# Fitting an antibody Fv to a charged surface of an AsnC/Lrp domain

A surface rich in charged side chains is comfortable in water, and a binder must compensate for the water it displaces. The site considered here poses that problem: aspartates, a glutamate and a lysine lie among aliphatic side chains, spread over helices, loops and strands. The target is an AsnC/Lrp ligand binding domain-containing transcription regulator from Pseudomonadota, possibly one domain of the full protein, and the binder is an antibody Fv.

Target sequence: MQTIFVMVKCQLGKAYDVAAAAVDKLDHVSEVYSISGQHDLMMKCTLDDDMDIGHFVTSELQLIDGITDTFTLITFNAFT

Starting Fv: VH: EVQLVQSGAEVKKPGASVKVSCKASGYSSTMSRTHWVRQAPGQGLEWIGGIRPTIGLTFYRRKFQGRVTMTADTSTSTVYMELSSLRSEDTAVYYCARTGSSPYQSLAYWGQGTLVTVSS VL: DVQVTQSPSSLSASVGDRVTITCRSSQSVDPSYGGNDLSWYLHKPGKAPQLLIYEASTRASGVPDRFSGSGSGTDFTLTISSLQPEDFATYYCQQYDKGTFTFGQGTKVEIK

Here is the predicted structure of the unmutated complex.
Amino acid sequence: MQTIFVMVKCQLGKAYDVAAAAVDKLDHVSEVYSISGQHDLMMKCTLDDDMDIGHFVTSELQLIDGITDTFTLITFNAFT
Amino acid sequence: EVQLVQSGAEVKKPGASVKVSCKASGYSSTMSRTHWVRQAPGQGLEWIGGIRPTIGLTFYRRKFQGRVTMTADTSTSTVYMELSSLRSEDTAVYYCARTGSSPYQSLAYWGQGTLVTVSS
Amino acid sequence: DVQVTQSPSSLSASVGDRVTITCRSSQSVDPSYGGNDLSWYLHKPGKAPQLLIYEASTRASGVPDRFSGSGSGTDFTLTISSLQPEDFATYYCQQYDKGTFTFGQGTKVEIK
């Protein structure tokens, strides 16, 4: 399993709806947080080792209505 | 392609429990949702419940609440459904099914079915 | 709880006929991804169900173009433009809502 984080920018007034849809419909999204700064949400995604990260973001995550921009943070190590 | 292989047919007495397995193979997606659907003789398809391994969350149809338990073993890509306090009306073919590409919540992949017969 | 009702419960048809099956949901289905969370399945005895249509109108991979879906809100339609011998089966619609699946009661399409 590999973990990525995706920062998501939403249309005005859409952040809650985007978060709810992601939690409801995206199999690989485990947590969604409201954040400050240039993006509105942080999504923690757990992917299979053989999944194409770029394809997941463009063909699944970005399909949610109300998303205007995404920024993917690829991880290498978990310090637990 | 994802392939779903279920455990074999079961014959049970009323009051017993049954545990049906569903193993995924092909390209591995251990985080995909798995749902269970049954068809009793002469009846339509009936959704029983589903499991989201990513967040460890289960959803059960109200009718089955308290009698069904779904678990996942992500190391073996196997999902289990256990139905307890069996009655004759639980005689059915039980299917596991997985959603296709999320975000679409449609059952794209189906197991071969497991016949569970409950008889005195 | 969402209730989903199909019409008709059964129909008789000949090869080449145009067949229309309707699905009505007790709750409006609002799109999240440009479509509706409404799917159609084909089921033959002794075989697993087969996904035909998802998002109300999108054909699943490998499904012939004689199958089409339409509708929005509470009313949805599956159309088979020219019925083939392999299309005699039972058809189900299914709605998704917040983790739960609801199937219609089914429509049996029989040879006349």

All structures and binding outcomes here are computed predictions, not measurements. Binder residues carry the prefix H: for the heavy chain or L: for the light chain, while target residues have no prefix. Numbering runs sequentially along each chain. Each mutant is built on and compared with the baseline, the best design up to that point.

## 1. H:M31V

H:Met31, in CDR-H1, rests against the target's Met1 and His28. With valine in its place, predicted binding is unchanged, and the baseline stands.

Valine keeps His28 and trades Met1 for Thr46. Hydrogen bonds from H:Thr30 to Asp48 and from H:Thr54 to the Asp27 backbone disappear, so they may contribute little or be offset by the new packing.

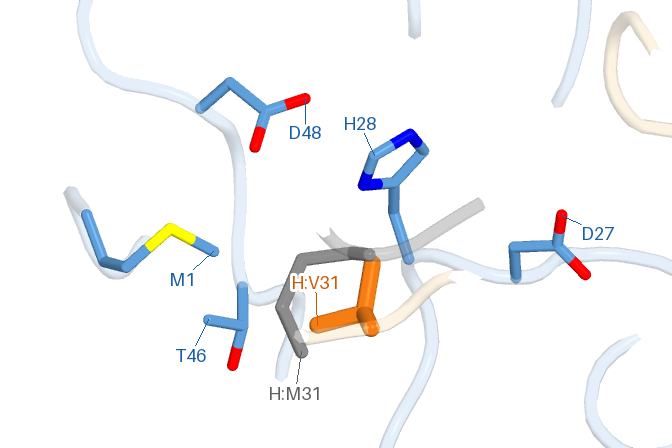
H:M31V near Met1, His28 and Thr46, with the old side chain in gray, the new one in orange and target residues in blue. Dashes in these pictures mark polar contacts in a single prediction; only those that persist from model to model count as bonds in the text.

## 2. H:S29K

In the same loop, H:Ser29 forms a hydrogen bond with Asp48. Its replacement by lysine is predicted to be neutral and is not kept.

The lysine only grazes Asp48. Opposite charges do not guarantee a salt bridge, and this long, flexible side chain may be equally well accommodated in water.

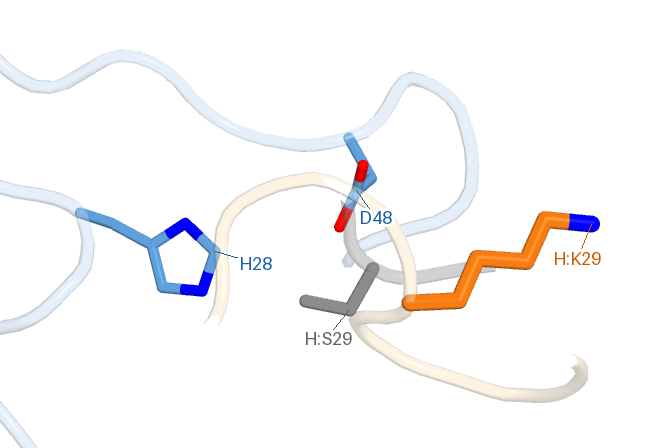
H:S29K, shown with the target's His28 and Asp48.

## 3. H:Y27S

Serine replaces H:Tyr27, a CDR-H1 residue in marginal contact with Asp50. The mutant ranks level with the baseline, so tyrosine stays.

Serine makes no lasting contact with the target. The aromatic ring apparently adds little at this edge of the interface.

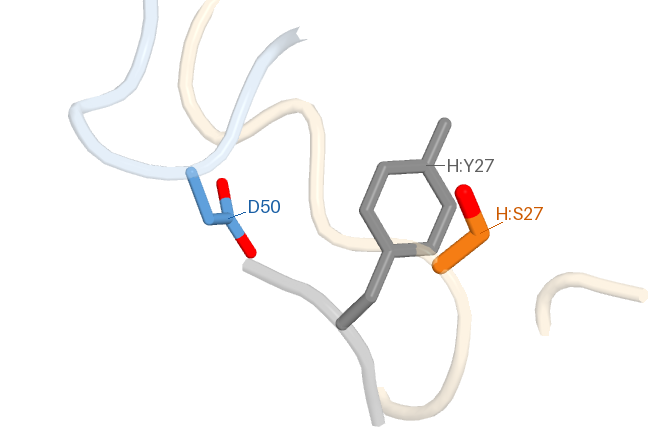
H:Y27S, shown with the target's Asp50.

## 4. H:Q105M

H:Gln105, in CDR-H3, hydrogen-bonds to the backbone of Lys25. Methionine has a similar reach but no amide. Predicted binding is improved, and H:Q105M enters the baseline.

Methionine lies against Lys25, whose charged tip sits on a hydrocarbon stem. Nonpolar contact here probably pays better than a hydrogen bond that requires stripping water from an amide. The gain comes even though H:Thr30 loses its bonds to Asp48 and H:Thr54 its contact with the target's Ser30.

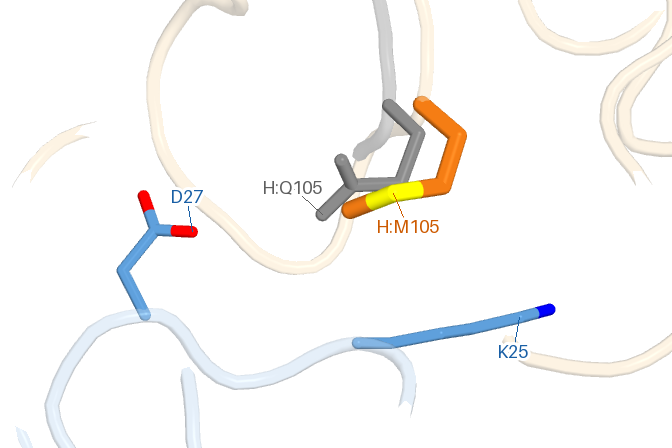
H:Q105M beside the target's Lys25 and Asp27.

## 5. L:K98S

L:Lys98, in CDR-L3, only brushes Asp24. Shortening it to serine is expected to reduce affinity, and lysine is retained.

Serine has the same faint contact, so the contacts do not explain the result. One possibility is that the lysine's positive charge attracts this acidic surface from a distance.

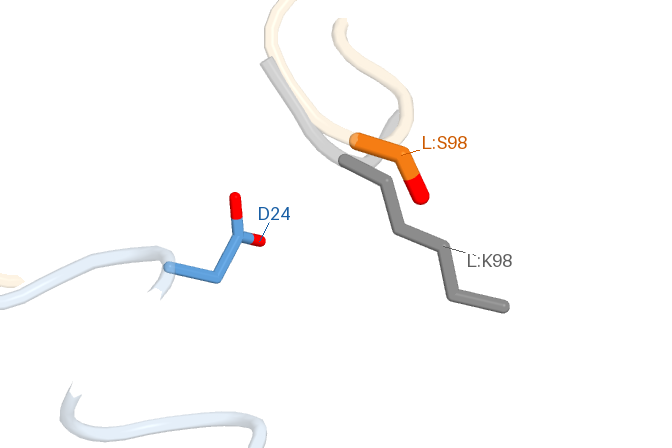
L:K98S, shown with the target's Asp24.

## 6. H:T54L

In the current baseline, H:Thr54 of CDR-H2 has no persistent contact with the target. Leucine, longer and nonpolar, is predicted to stabilize the complex and is carried forward with H:Met105.

The leucine settles against the target's His28, Val29, Ser30 and Thr46, where a loop meets the strands. In CDR-H1, H:Ser29 gains a hydrogen bond to His28, and H:Thr30 recovers its bonds to Asp48. Leucine likely fills space that threonine leaves open, perhaps steadying the neighbouring loop as well.

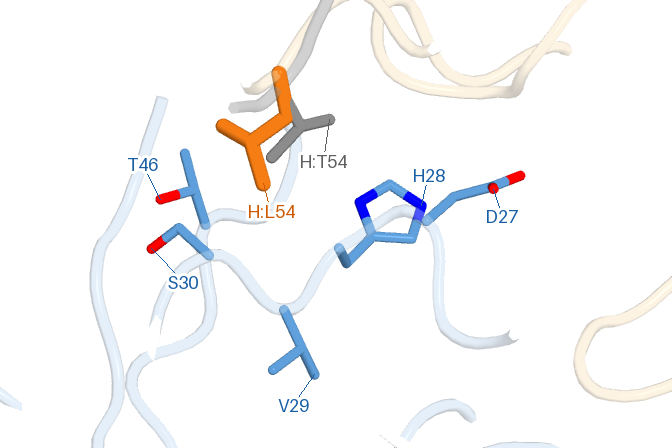
H:T54L with the target's His28, Val29, Ser30 and Thr46.

## 7. L:Y96F

L:Tyr96, in CDR-L3, both leans on Asp24 and hydrogen-bonds to it. Phenylalanine removes only the hydroxyl. Predicted binding is sharply reduced, and the baseline keeps tyrosine.

The ring contacts Asp24 and Lys25, but its hydrogen bond is gone, as is the backbone bond from H:Thr30 to Asp48. New bonds from H:Arg33 to the Val23 backbone and from the L:Gly99 backbone to Asp24 do not compensate. Covering a carboxylate with a ring that cannot donate to it is probably costly.

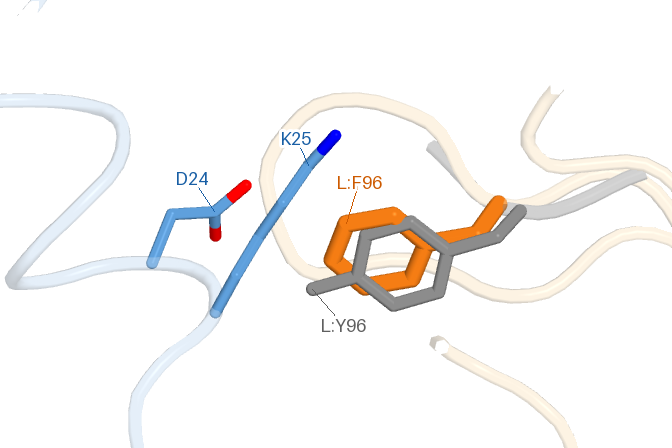
L:Y96F beside the target's Asp24 and Lys25.

## 8. H:S102V

H:Ser102, in CDR-H3, hydrogen-bonds to the Lys25 backbone and sits against Leu26 and Glu60. The valine mutant ranks worse and is set aside.

Valine loses these interactions and merely skims Ser59 and Leu63. Its neighbours are affected too: H:Pro103 parts from Ile64, and H:Tyr104 from Leu63. This suggests that the branched side chain does not fit and displaces the loop.

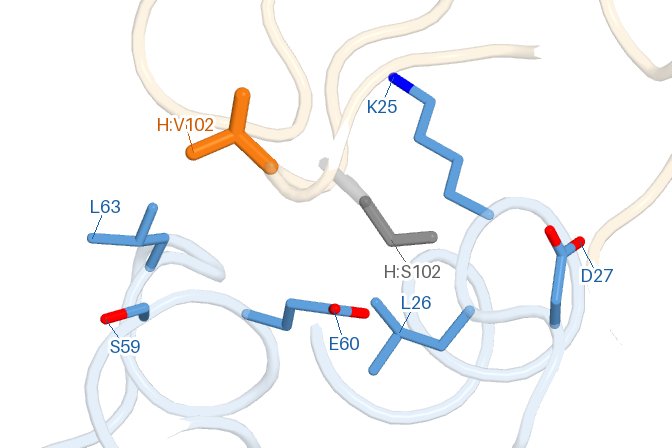
H:S102V among the target's Lys25, Leu26, Ser59, Glu60 and Leu63.

## 9. L:Y96W

Tryptophan now takes the place of L:Tyr96, the ring that touches and hydrogen-bonds to Asp24. The replacement is predicted to be deleterious, so tyrosine remains.

The indole lies against Asp24 and Lys25 without a hydrogen bond to either. H:Leu54 also loses Val29, and H:Thr30 its backbone bond to Asp48. Tryptophan has a donor, but apparently in an unsuitable place. Both aromatic replacements therefore point to the value of the tyrosine hydroxyl.

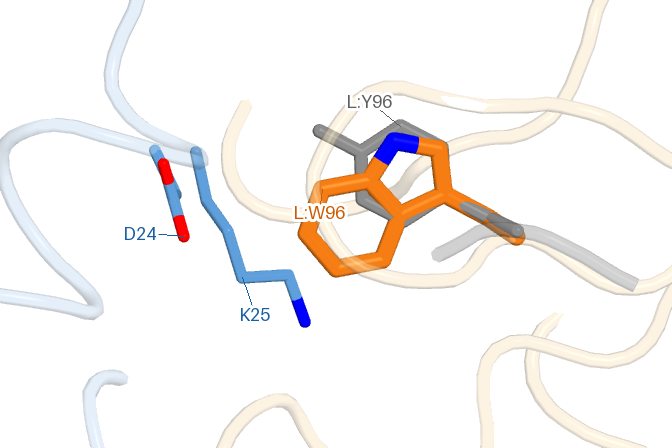
L:Y96W beside the target's Asp24 and Lys25.

## 10. H:S102G

Glycine removes the side chain of H:Ser102, which contacts Leu26, Glu60 and the Lys25 backbone. This is expected to enhance affinity, and the mutant becomes the baseline.

Glycine has only glancing contact with Ser59 and Glu60, and H:Pro103 no longer rests on Lys25, so the contacts alone do not explain the gain. Since glycine ranks above serine and valine below it, the loop may benefit from less crowding or from backbone angles that glycine adopts most easily.

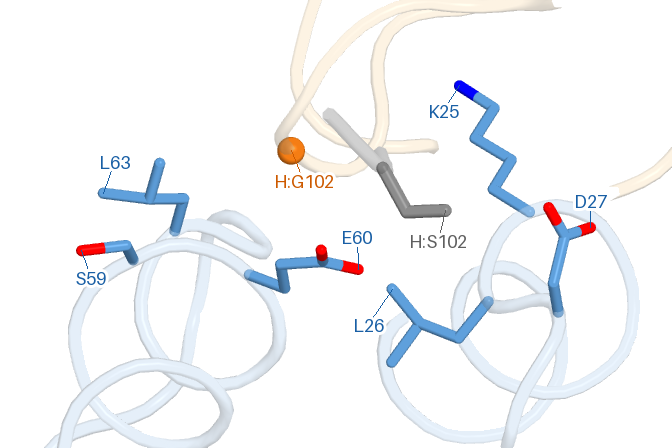
H:S102G among the target's Lys25, Leu26, Ser59 and Glu60.

## 11. H:M105L

H:Met105 lies against Lys25, and leucine offers a branched alternative of similar size. The mutant ranks worse, leaving methionine in place.

Leucine also contacts Lys25, so no lost partner accounts for the difference. With both glutamine and leucine ranking below methionine, the position seems to prefer a side chain that is at once nonpolar, long and flexible.

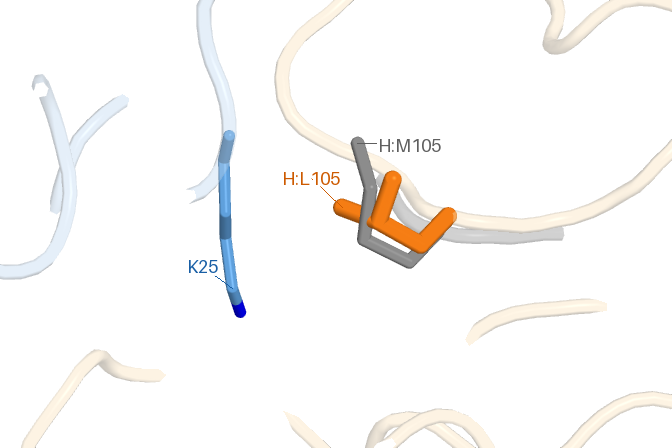
H:M105L beside the target's Lys25.

## 12. L:S32D

L:Ser32, in CDR-L1, is just within reach of Asp17 in this baseline. Introducing aspartate leaves predicted binding unchanged, and serine stays.

The aspartate finds no regular partner on the target. It can probably remain in solvent, far enough from Asp17 to avoid much repulsion.

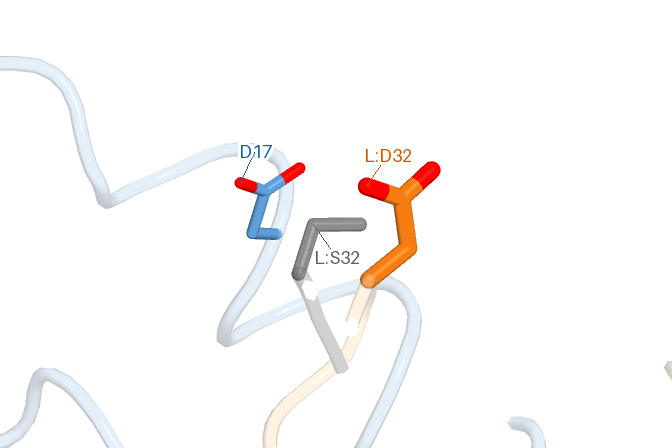
L:S32D, shown with the target's Asp17.

## 13. H:P103W

H:Pro103, in CDR-H3, nestles against Glu60, Leu63 and Ile64. Exchanging it for tryptophan is predicted to destabilize the complex, and proline is retained.

Tryptophan spreads over Ala21, Lys25, Leu63, Ile64 and Asp65 and hydrogen-bonds to the Leu63 backbone. CDR-H1 contacts shift too: H:Tyr27 and H:Ser28 reach Met51, and H:Ser28 takes over the His28 bond from H:Ser29. Broader contact need not mean a better fit. Proline's compact shape and backbone restraint may be worth more than the added surface.

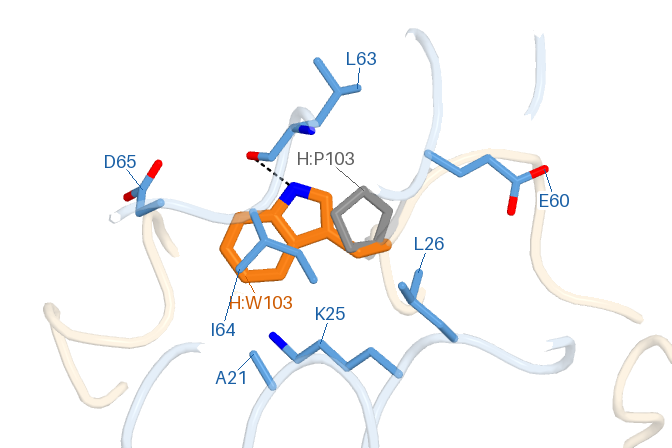
H:P103W with the target's Ala21, Lys25, Glu60, Leu63, Ile64 and Asp65.

## 14. H:S101D

Aspartate replaces H:Ser101, a CDR-H3 residue now in light contact with Ser59 and Glu60. The replacement is predicted to be neutral and is not adopted.

The new carboxylate lies close to that of Glu60. Like charges repel, but water may screen this pair enough to leave no clear penalty.

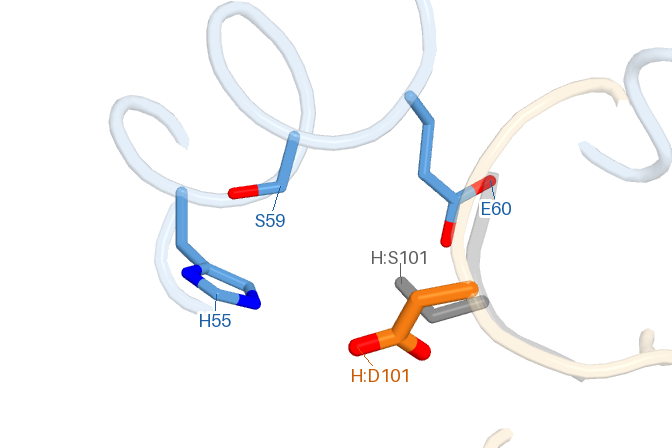
H:S101D with the target's His55, Ser59 and Glu60.

## 15. H:R52L

H:Arg52, in CDR-H2, hydrogen-bonds to the backbone of Val23 and Leu26, where a target helix gives way to a loop. Leucine here is predicted to be strongly deleterious, and arginine stays.

The mutant cannot be placed reliably on the target, so its contacts are unknown. The end of a helix exposes carbonyl oxygens that suit arginine's donors and positive charge. Leucine offers neither, and the replacement probably removes an anchor of the interface.

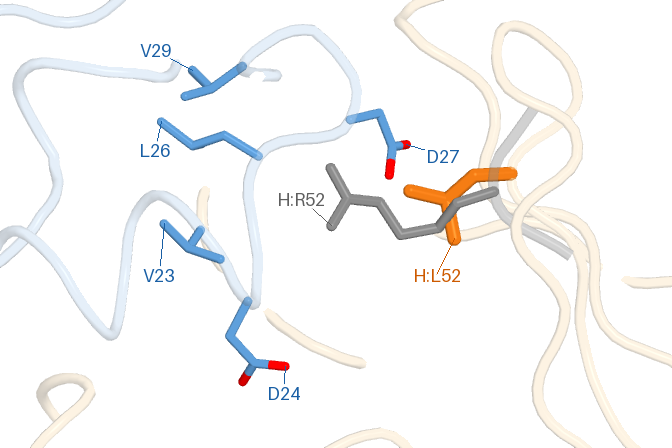
H:R52L laid onto the baseline's pose, with the target's Val23, Asp24, Leu26 and Asp27.

## 16. H:M31T

H:Met31 now rests on Met1 alone. With threonine at this position, predicted binding is reduced, and the baseline holds.

Threonine touches Met1 and Asp48 and hydrogen-bonds to His28 and Asp48. H:Tyr27 reaches Met51, while H:Ser29 loses its His28 bond and gains a backbone bond to Asp48. These additions do not explain a loss. Similarly shaped valine is tolerated, though on an earlier baseline, so the cost may lie in desolvating a polar group.

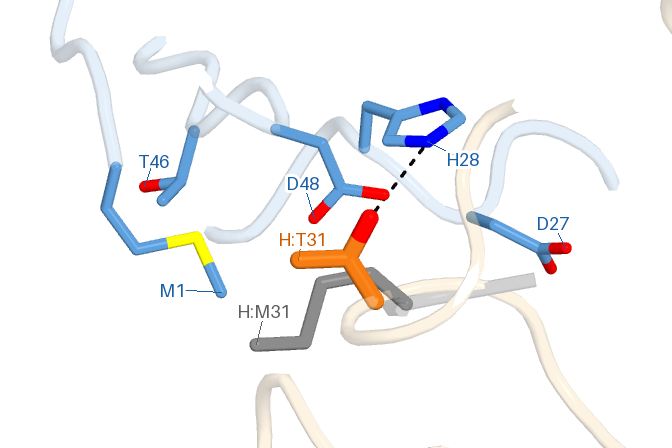
H:M31T near the target's Met1, His28 and Asp48.

## 17. H:T30N

H:Thr30, in CDR-H1, hydrogen-bonds to Asp48 through both backbone and side chain. The asparagine mutant ranks about the same and is not carried forward.

The backbone bond survives, the side-chain bond goes, and H:Met31 gains contact with His28. The threonine hydroxyl appears dispensable, or its loss is balanced by that packing.

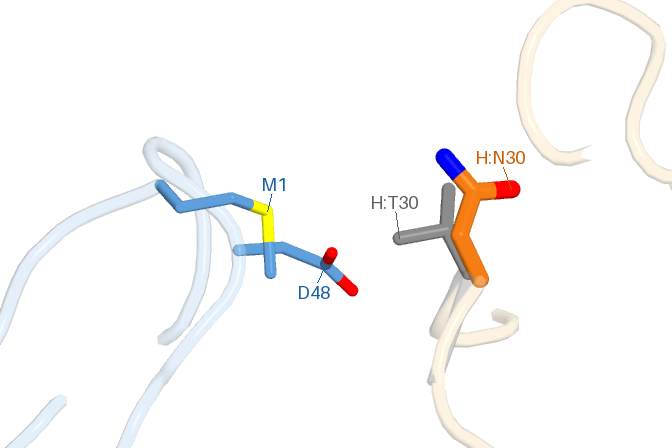
H:T30N with the target's Met1 and Asp48.

## 18. H:T30S

Serine removes the methyl group of H:Thr30 while preserving the hydroxyl that engages Asp48. No change in affinity is expected, and threonine remains.

Both the backbone and the side chain still hydrogen-bond to Asp48, which suggests that the methyl group does little here.

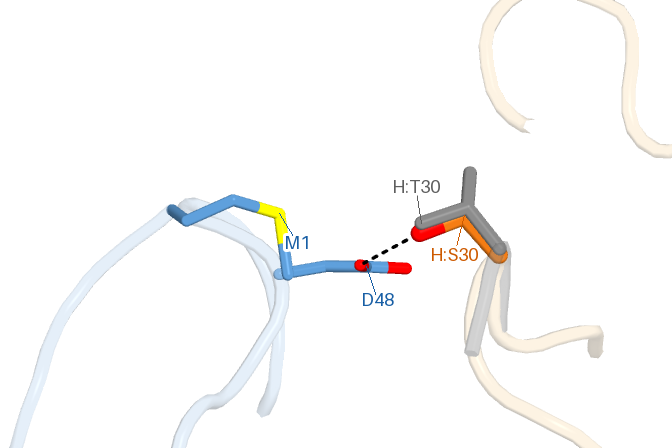
H:T30S with the target's Met1 and Asp48.

## The resulting design

The best design combines H:Q105M, H:T54L and H:S102G, and its predicted binding is greatly improved over the start. Its interface is modelled with confidence.

Final Fv: VH: EVQLVQSGAEVKKPGASVKVSCKASGYSSTMSRTHWVRQAPGQGLEWIGGIRPLIGLTFYRRKFQGRVTMTADTSTSTVYMELSSLRSEDTAVYYCARTGSGPYMSLAYWGQGTLVTVSS VL: DVQVTQSPSSLSASVGDRVTITCRSSQSVDPSYGGNDLSWYLHKPGKAPQLLIYEASTRASGVPDRFSGSGSGTDFTLTISSLQPEDFATYYCQQYDKGTFTFGQGTKVEIK

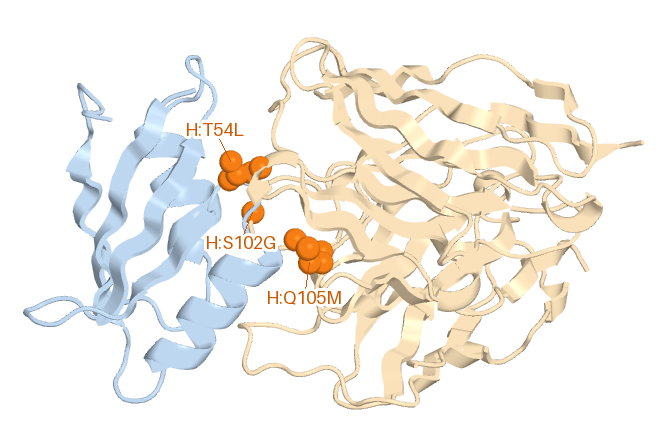
The whole final complex, with the target in pale blue, the binder in pale orange and the replacements H:T54L, H:S102G and H:Q105M as orange spheres.

## What this target wants from a binder

The predictions favor a polar core around the target segment from Val23 to Asp27. H:Arg52 bonds to its backbone and L:Tyr96 to Asp24, and the largest predicted losses come from replacements at these positions. Salt bridges from H:Arg33 to Asp27 and from L:Asp37 to Lys25, along with L:Tyr33 lying on the helix, complete the modelled core, although no mutant tests them.

Around it, the predictions favor nonpolar side chains of particular shapes: H:Leu54 against the patch from His28 to Ser30 and Thr46, flexible H:Met105 against Lys25, and compact H:Pro103 against Leu63 and Ile64, preceded by H:Gly102. Methionine or valine appears to suit H:31. Positions H:27, H:29, H:30, H:101 and L:32 tolerate the replacements tried without benefiting from them.

The predictions disfavor removing the core's hydrogen-bond donors, placing valine at H:102 or leucine at H:105, enlarging H:103 to tryptophan, and exchanging H:Met31 or L:Lys98 for a small polar residue. On this surface, well-placed donors and a close fit appear to matter more than the sheer extent of contact.